# A nanobody against the molybdopterin synthase sulfur carrier subunit

The target was the sulfur carrier subunit of molybdopterin synthase from Bacteroidota, a small protein that supplies sulfur for molybdenum cofactor synthesis.

Target sequence: MEVKVIAFGKVAEITGKEFSVTASDTDTLKEQLAVQFPQLADMKFAVALNKRVTEENRVLSNNDTVALMPPYSGG

The site comprised helical residues T28, E31, Q32, A34, V35, Q36, P38, A41 and D42, with loop residues S24 and D25. The binder was a 116-residue nanobody, numbered here sequentially along its chain rather than by an antibody scheme.

Starting sequence: QVQLQESGGGLVQAGGSLRLSCAASGNISSIKYMGWYRQAPGKEREFVAGIGRRFILYADSVKGRFTISRDNAKNTVYLQMNSLKPEDTAVYYCAALDRERGRVYWGQGTQVTVSS

Computed backbone of the complex, before any changes:
Amino acid sequence: MEVKVIAFGKVAEITGKEFSVTASDTDTLKEQLAVQFPQLADMKFAVALNKRVTEENRVLSNNDTVALMPPYSGG
Amino acid sequence: QVQLQESGGGLVQAGGSLRLSCAASGNISSIKYMGWYRQAPGKEREFVAGIGRRFILYADSVKGRFTISRDNAKNTVYLQMNSLKPEDTAVYYCAALDRERGRVYWGQGTQVTVSS
């Protein structure tokens, strides 16, 4: 499944703001990102699938959008 | 504690091949993801290839030329580098990711130099 990823704040400084990932679910997506960007391995960030924050693993479909957000950015 | 030891670097002519190895030892039971990264003089370290339980990833610049593989019995990851180009010249680092503890372990690096 190819999904669009949009990153914010410190996450975007590491990954870039927008890119595509091929993954079957949100856990796999996070694992791939951590391998591609090791700085994320010890960083907390929130994952939103189609504008809804999710803490549990969710299956991805083509055309899904995943947002990566720092846990708190202030302001 | 996890220790990573790279080997297999060296000097090779353009078009040649090298195979890098990265052996992991220590408390490795939670290590499920490993990867190769490289840093050329004056440049930032960049991702080369990564391997996890259900995926393999490559940087676009190495796709079709490099192959990552893993021998779980030996806790060793390999990078087969074919059709080497001078721009592949860099120190190659192995890393192991402990997602449960939020830690990244790095090897010392091995130099790969590709001459024209």

However plausible they look, all structures and binding effects below were computed, not measured. Every replacement was made in the nanobody and compared with the working design, meaning the best one up to that point.

## CDR3 beside target A34

The L97W change seemed to hurt predicted binding. Leucine had rested against target A34 and V35. Tryptophan kept both contacts, reached P38 and formed a hydrogen bond to the A34 backbone, but nanobody V104 lost its hold on P38. The bulky ring may have displaced a neighbor, offsetting its own gains.

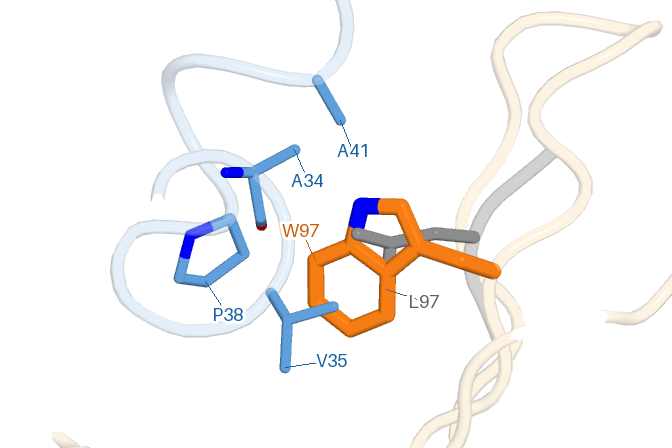
L97W beside target A34, V35, P38 and A41, with the old side chain in gray, the new one in orange and target residues in blue. Each close-up shows one of several predicted models, with close polar atoms joined by dashes; the discussion ignores those that don't recur across predictions.

The modeled complex suggested that R99V left binding about unchanged. Arginine had leaned on target A34, whereas the shorter valine found no lasting contact. That contact apparently contributed little, and the starting sequence remained the working design.

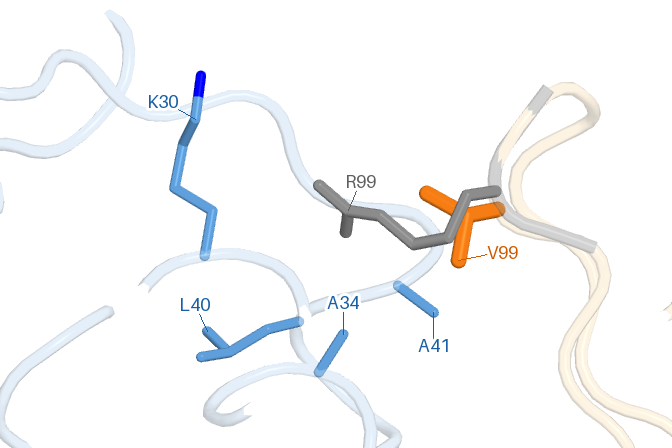
R99V with target K30, A34, L40 and A41.

## CDR2 along the helix, with CDR3 position 102

The design with F55L and G102A was expected to bind far less avidly than the working design. In CDR2, F55 had covered target E31, Q32 and V35, while G102 in CDR3 only grazed A41 and D42. The variant could not be placed reliably on the target, and this design alone could not show which replacement was responsible.

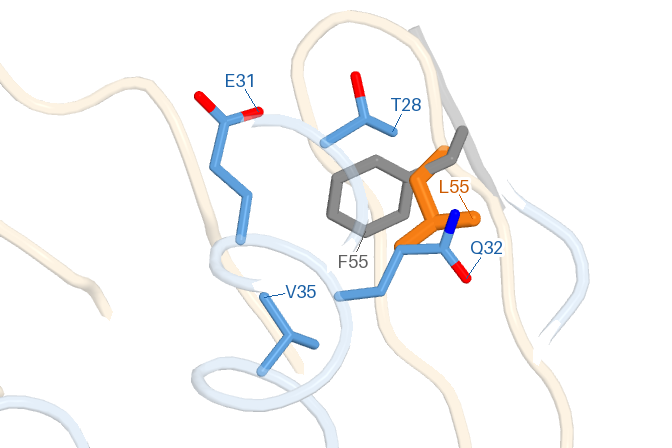
F55L, with the variant overlaid on the earlier design's pose, beside target T28, E31, Q32 and V35.

F55L by itself also seemed to hurt predicted binding severely. The binding pose again became uncertain, so G102A was not needed to explain the previous loss. Leucine is hydrophobic too, but probably lacked the broad, flat face with which phenylalanine spanned target E31, Q32 and V35.

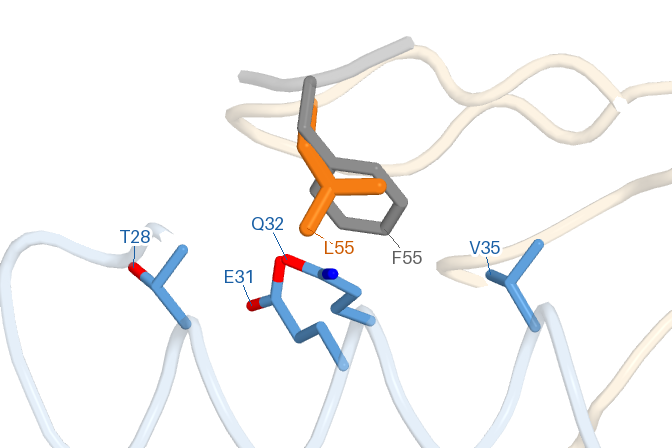
F55L alone with target T28, E31, Q32 and V35.

Modeling suggested that G50F, in CDR2, greatly loosened binding. Glycine had sat just within reach of target V35, and with phenylalanine no dependable pose emerged. The light contact was probably a sign of close approach that left no room for a ring.

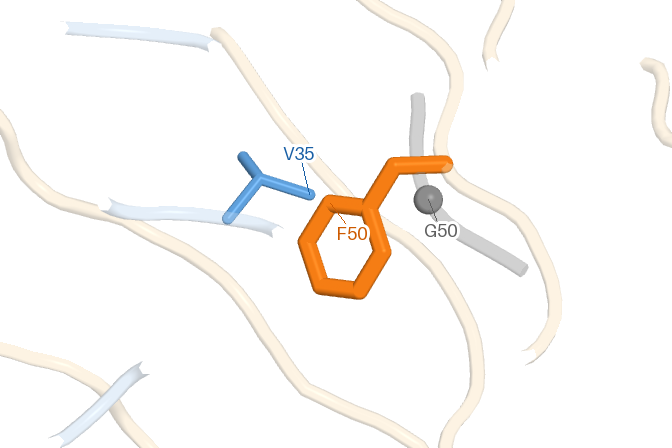
G50F with target V35.

The nanobody with L57H was predicted to bind less avidly than the working design. This CDR2 leucine had lain against target Q32, and histidine left the complex poorly defined. A glutamine's methylene groups can offer a nonpolar surface, which may have suited leucine better than a polar ring. None of these replacements was kept.

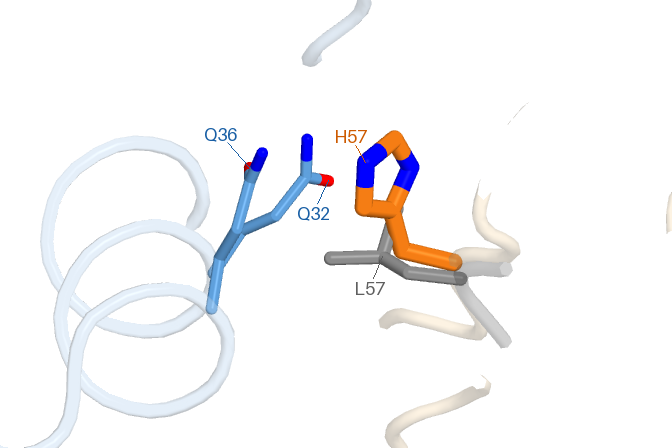
L57H with target Q32 and Q36.

## The CDR3 and CDR2 sides of the site

The L97H change seemed to help predicted binding. Histidine stayed against target V35 but gave up leucine's close contact with A34, which nanobody Y33 picked up. Y33 also lost its hydrogen bond to E31, and nanobody V104 left P38. These shifts did not readily explain the gain. Since V104 had also left P38 with L97W, that loss alone could not account for tryptophan's result. L97H entered the working design.

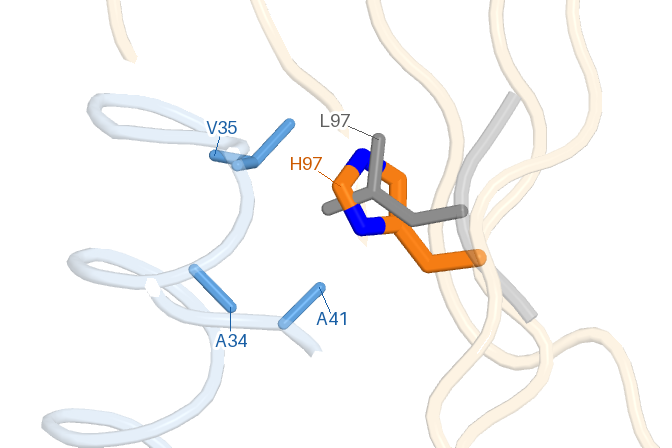
L97H with target A34, V35 and A41.

The modeled complex suggested that G102R made little difference to binding. Where glycine had skimmed target A41 and D42, arginine reached K44, bringing two positive charges close together. Added contact and repulsion may have canceled, or this edge may simply have mattered little. Glycine stayed.

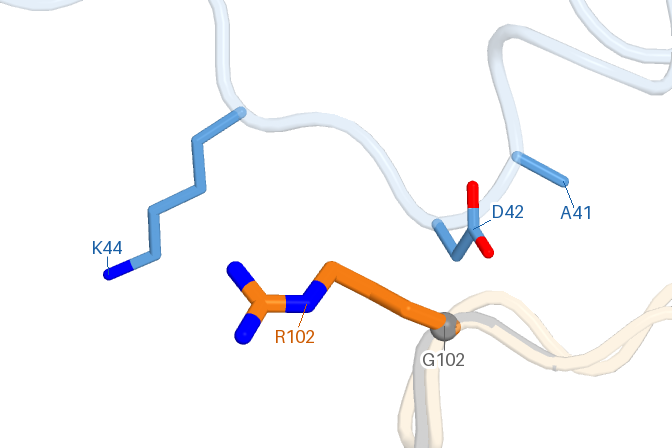
G102R with target A41, D42 and K44.

The design carrying F55H was expected to bind much less avidly than the working design. F55 by then touched target T28 as well as E31, Q32 and V35, and histidine yielded no trustworthy pose. Aromaticity alone was apparently insufficient, as the smaller, more polar ring did not stand in for phenylalanine.

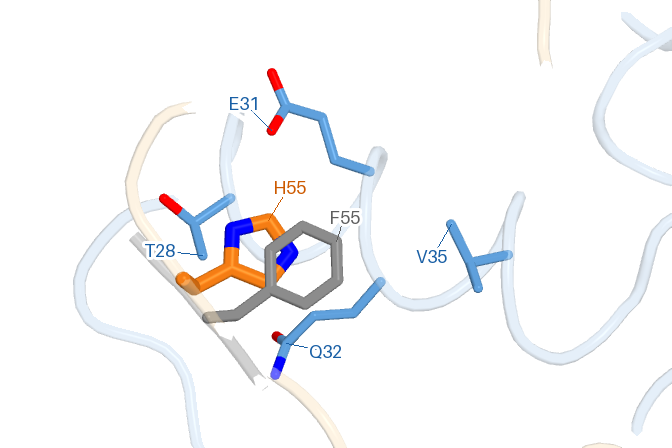
F55H with target T28, E31, Q32 and V35.

## CDR1 facing target E31 and V35

The Y33V change appeared to help modeled binding. Tyrosine had contacted target E31, A34 and V35, though it no longer hydrogen-bonded to E31. Valine kept the E31 and V35 contacts, and nanobody R53 gained a salt bridge to E31. The compact side chain may have let the surrounding loops settle closer while preserving nonpolar contact. Y33V joined L97H in the working design.

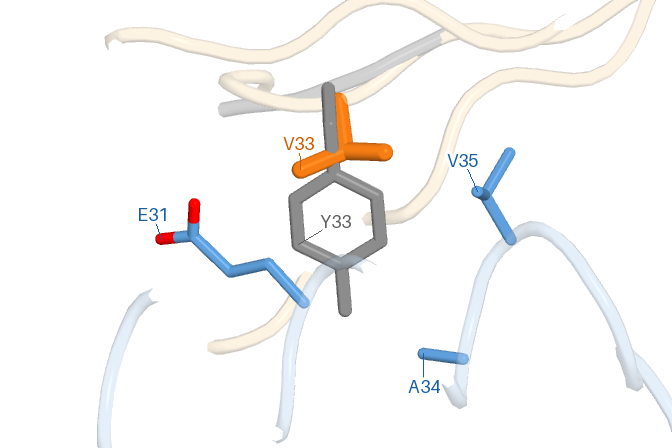
Y33V with target E31, A34 and V35.

Modeling suggested that G35N sharply weakened binding. Nanobody G35 had made only slight contact with target V35, and asparagine left the pose unresolved. As at position 50, there was probably little space for a side chain, and a polar amide would be a poor partner for valine. Glycine was retained.

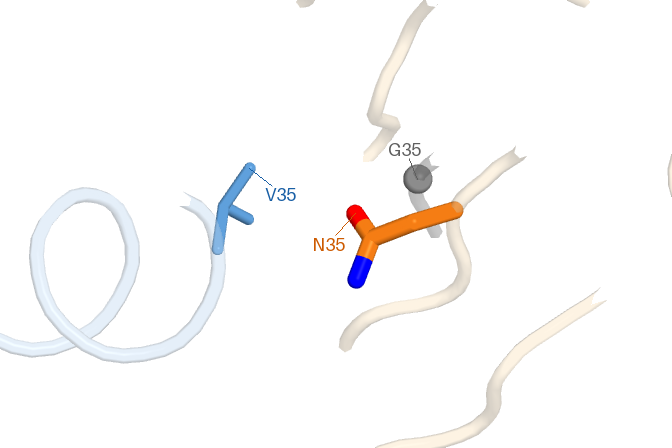
Nanobody G35N with target V35.

## Loops around the acidic residues and the helix

The nanobody with R99Q and G102S was predicted to bind about as avidly as the working design. R99 had by this stage formed salt bridges with target D27 and E31. Glutamine instead hydrogen-bonded to the K30 backbone and lay against E31, while S102 only brushed A41. The salt bridges seemed replaceable, although the two effects were not separated. Neither replacement was kept.

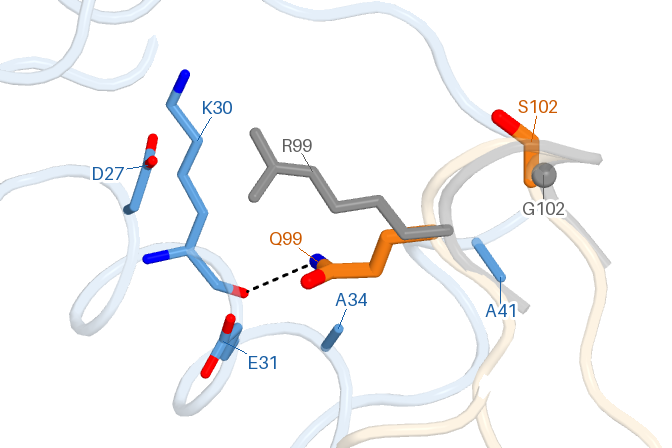
R99Q and G102S with target D27, K30, E31, A34 and A41.

The R54L change in CDR2 seemed to do little to predicted binding. Arginine's salt bridge to target D25 gave way to glancing contacts with S24, D25 and T28, and the bridge from nanobody R53 to E31 disappeared too. Such charge pairs may add little when water competes for them. R54 stayed, and the result cast doubt on the R53 bridge as the reason for the Y33V gain.

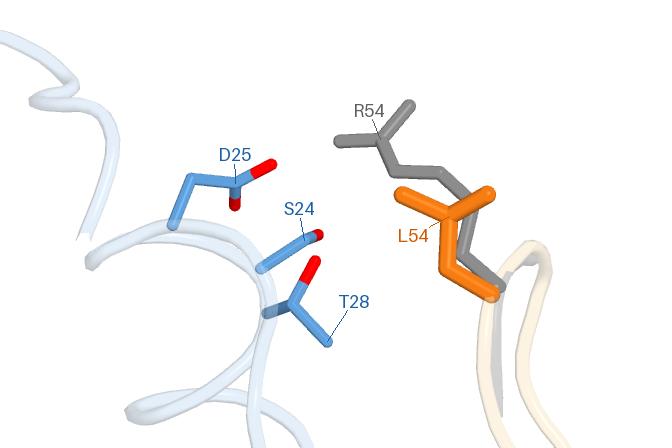
R54L with target S24, D25 and T28.

The modeled complex suggested that F55K loosened binding drastically. The ring's contacts with target T28, E31, Q32 and V35 gave way to an uncertain pose, even though lysine could in principle pair with E31. Together with leucine and histidine, this pointed to a need for a large, flat, nonpolar side chain.

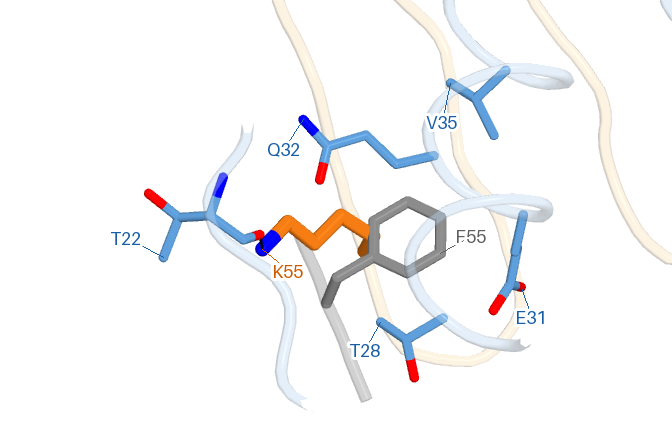
F55K with target T22, T28, E31, Q32 and V35.

The design with R53Y and R99K was expected to bind roughly as avidly as the working design. R53 had paired with target E31, and R99 with D27 and E31. Tyrosine made no persistent contact and lysine scarcely reached D27, again suggesting that these salt bridges were dispensable. The pair was not carried forward.

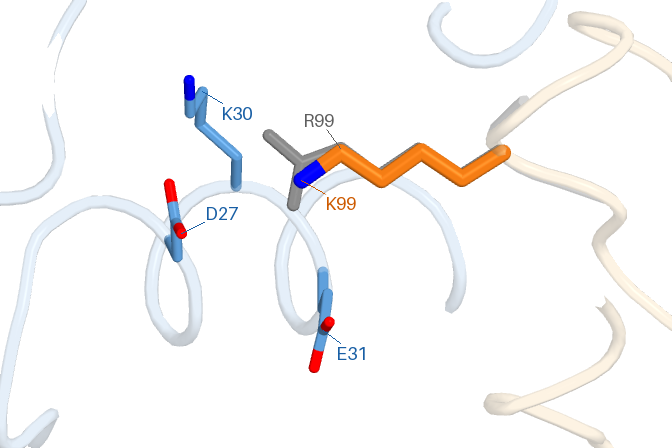
R99K with target D27, K30 and E31.

## CDR3 from target E31 to K44

The G102L change seemed to leave predicted binding about where it was. Unlike glycine, leucine settled against target D42 and K44, and nanobody V104 gained contact with A41. As with arginine, extra contact along this charged edge brought no clear benefit, so G102 remained.

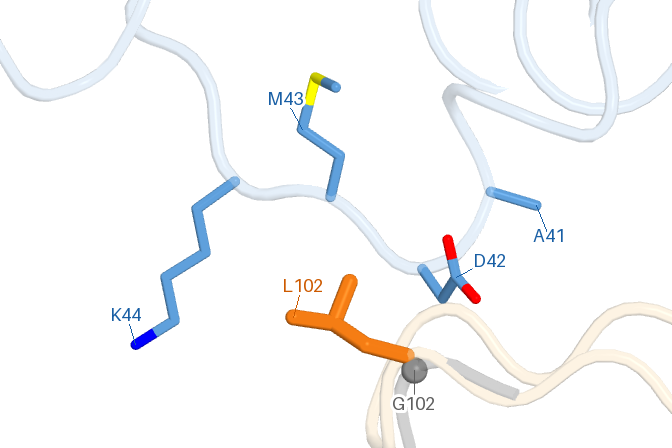
G102L with target A41, D42, M43 and K44.

The modeled complex suggested that H97L and R99L together tightened binding. H97 had been only faintly in contact with target A34, and the restored leucine covered A34 and V35. L99 traded arginine's salt bridges to D27 and E31 for contact with E31, A34 and A41. The leucines plausibly formed a continuous nonpolar surface around A34, with L99 reaching where valine had not. Neither could be credited alone, particularly as histidine had earlier outperformed leucine at 97 alongside Y33 and R99. Both were kept.

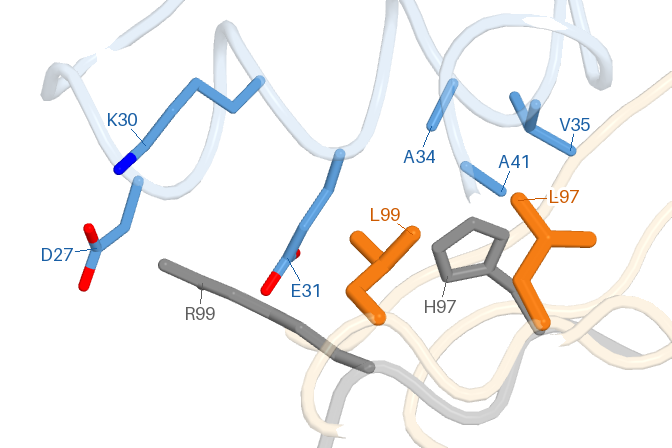
H97L and R99L with target D27, K30, E31, A34, V35 and A41.

## The complete interface

That design was the best overall, with a confidently modeled interface and far better predicted binding than the start. Because position 97 had returned to leucine, it differed only by Y33V and R99L.

Final sequence: QVQLQESGGGLVQAGGSLRLSCAASGNISSIKVMGWYRQAPGKEREFVAGIGRRFILYADSVKGRFTISRDNAKNTVYLQMNSLKPEDTAVYYCAALDLERGRVYWGQGTQVTVSS

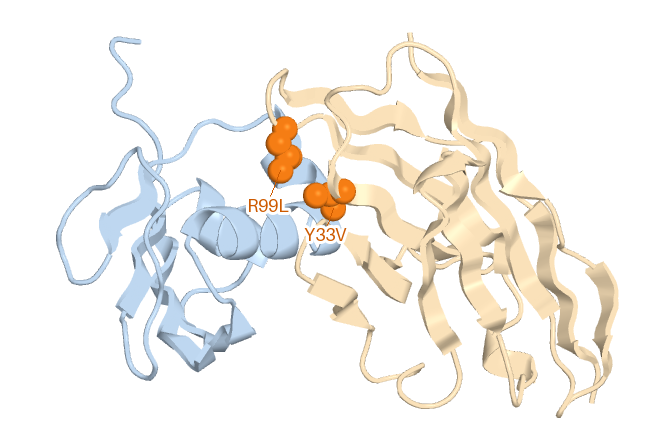
The whole final complex, with the target in pale blue, the nanobody in pale orange and side chains that differ from the start as orange spheres.

## What the target wanted from a binder

The predictions favored close, largely nonpolar coverage of the helix around target V35. Nanobody F55 spanned T28, E31, Q32 and V35, and no tested alternative matched its ring. Leucine was preferred to histidine at 57, beside Q32 and Q36. A compact valine suited position 33, and paired leucines at 97 and 99 suited the surface around A34.

Framework aromatics completed the interface, although they were never varied. Y37 hydrogen-bonded to the target V35 backbone and touched V35 and P38, F47 met V35 and Q36, and W106 rested on P38.

The predictions argued against replacing the glycines at nanobody positions 35 and 50 with sizable side chains, putting tryptophan at 97, or making 55 smaller or more polar. They gave little reason to pursue salt bridges from 53, 54 and 99, or extra contact from 102. Fit against the helix appeared to matter more than matching its charges.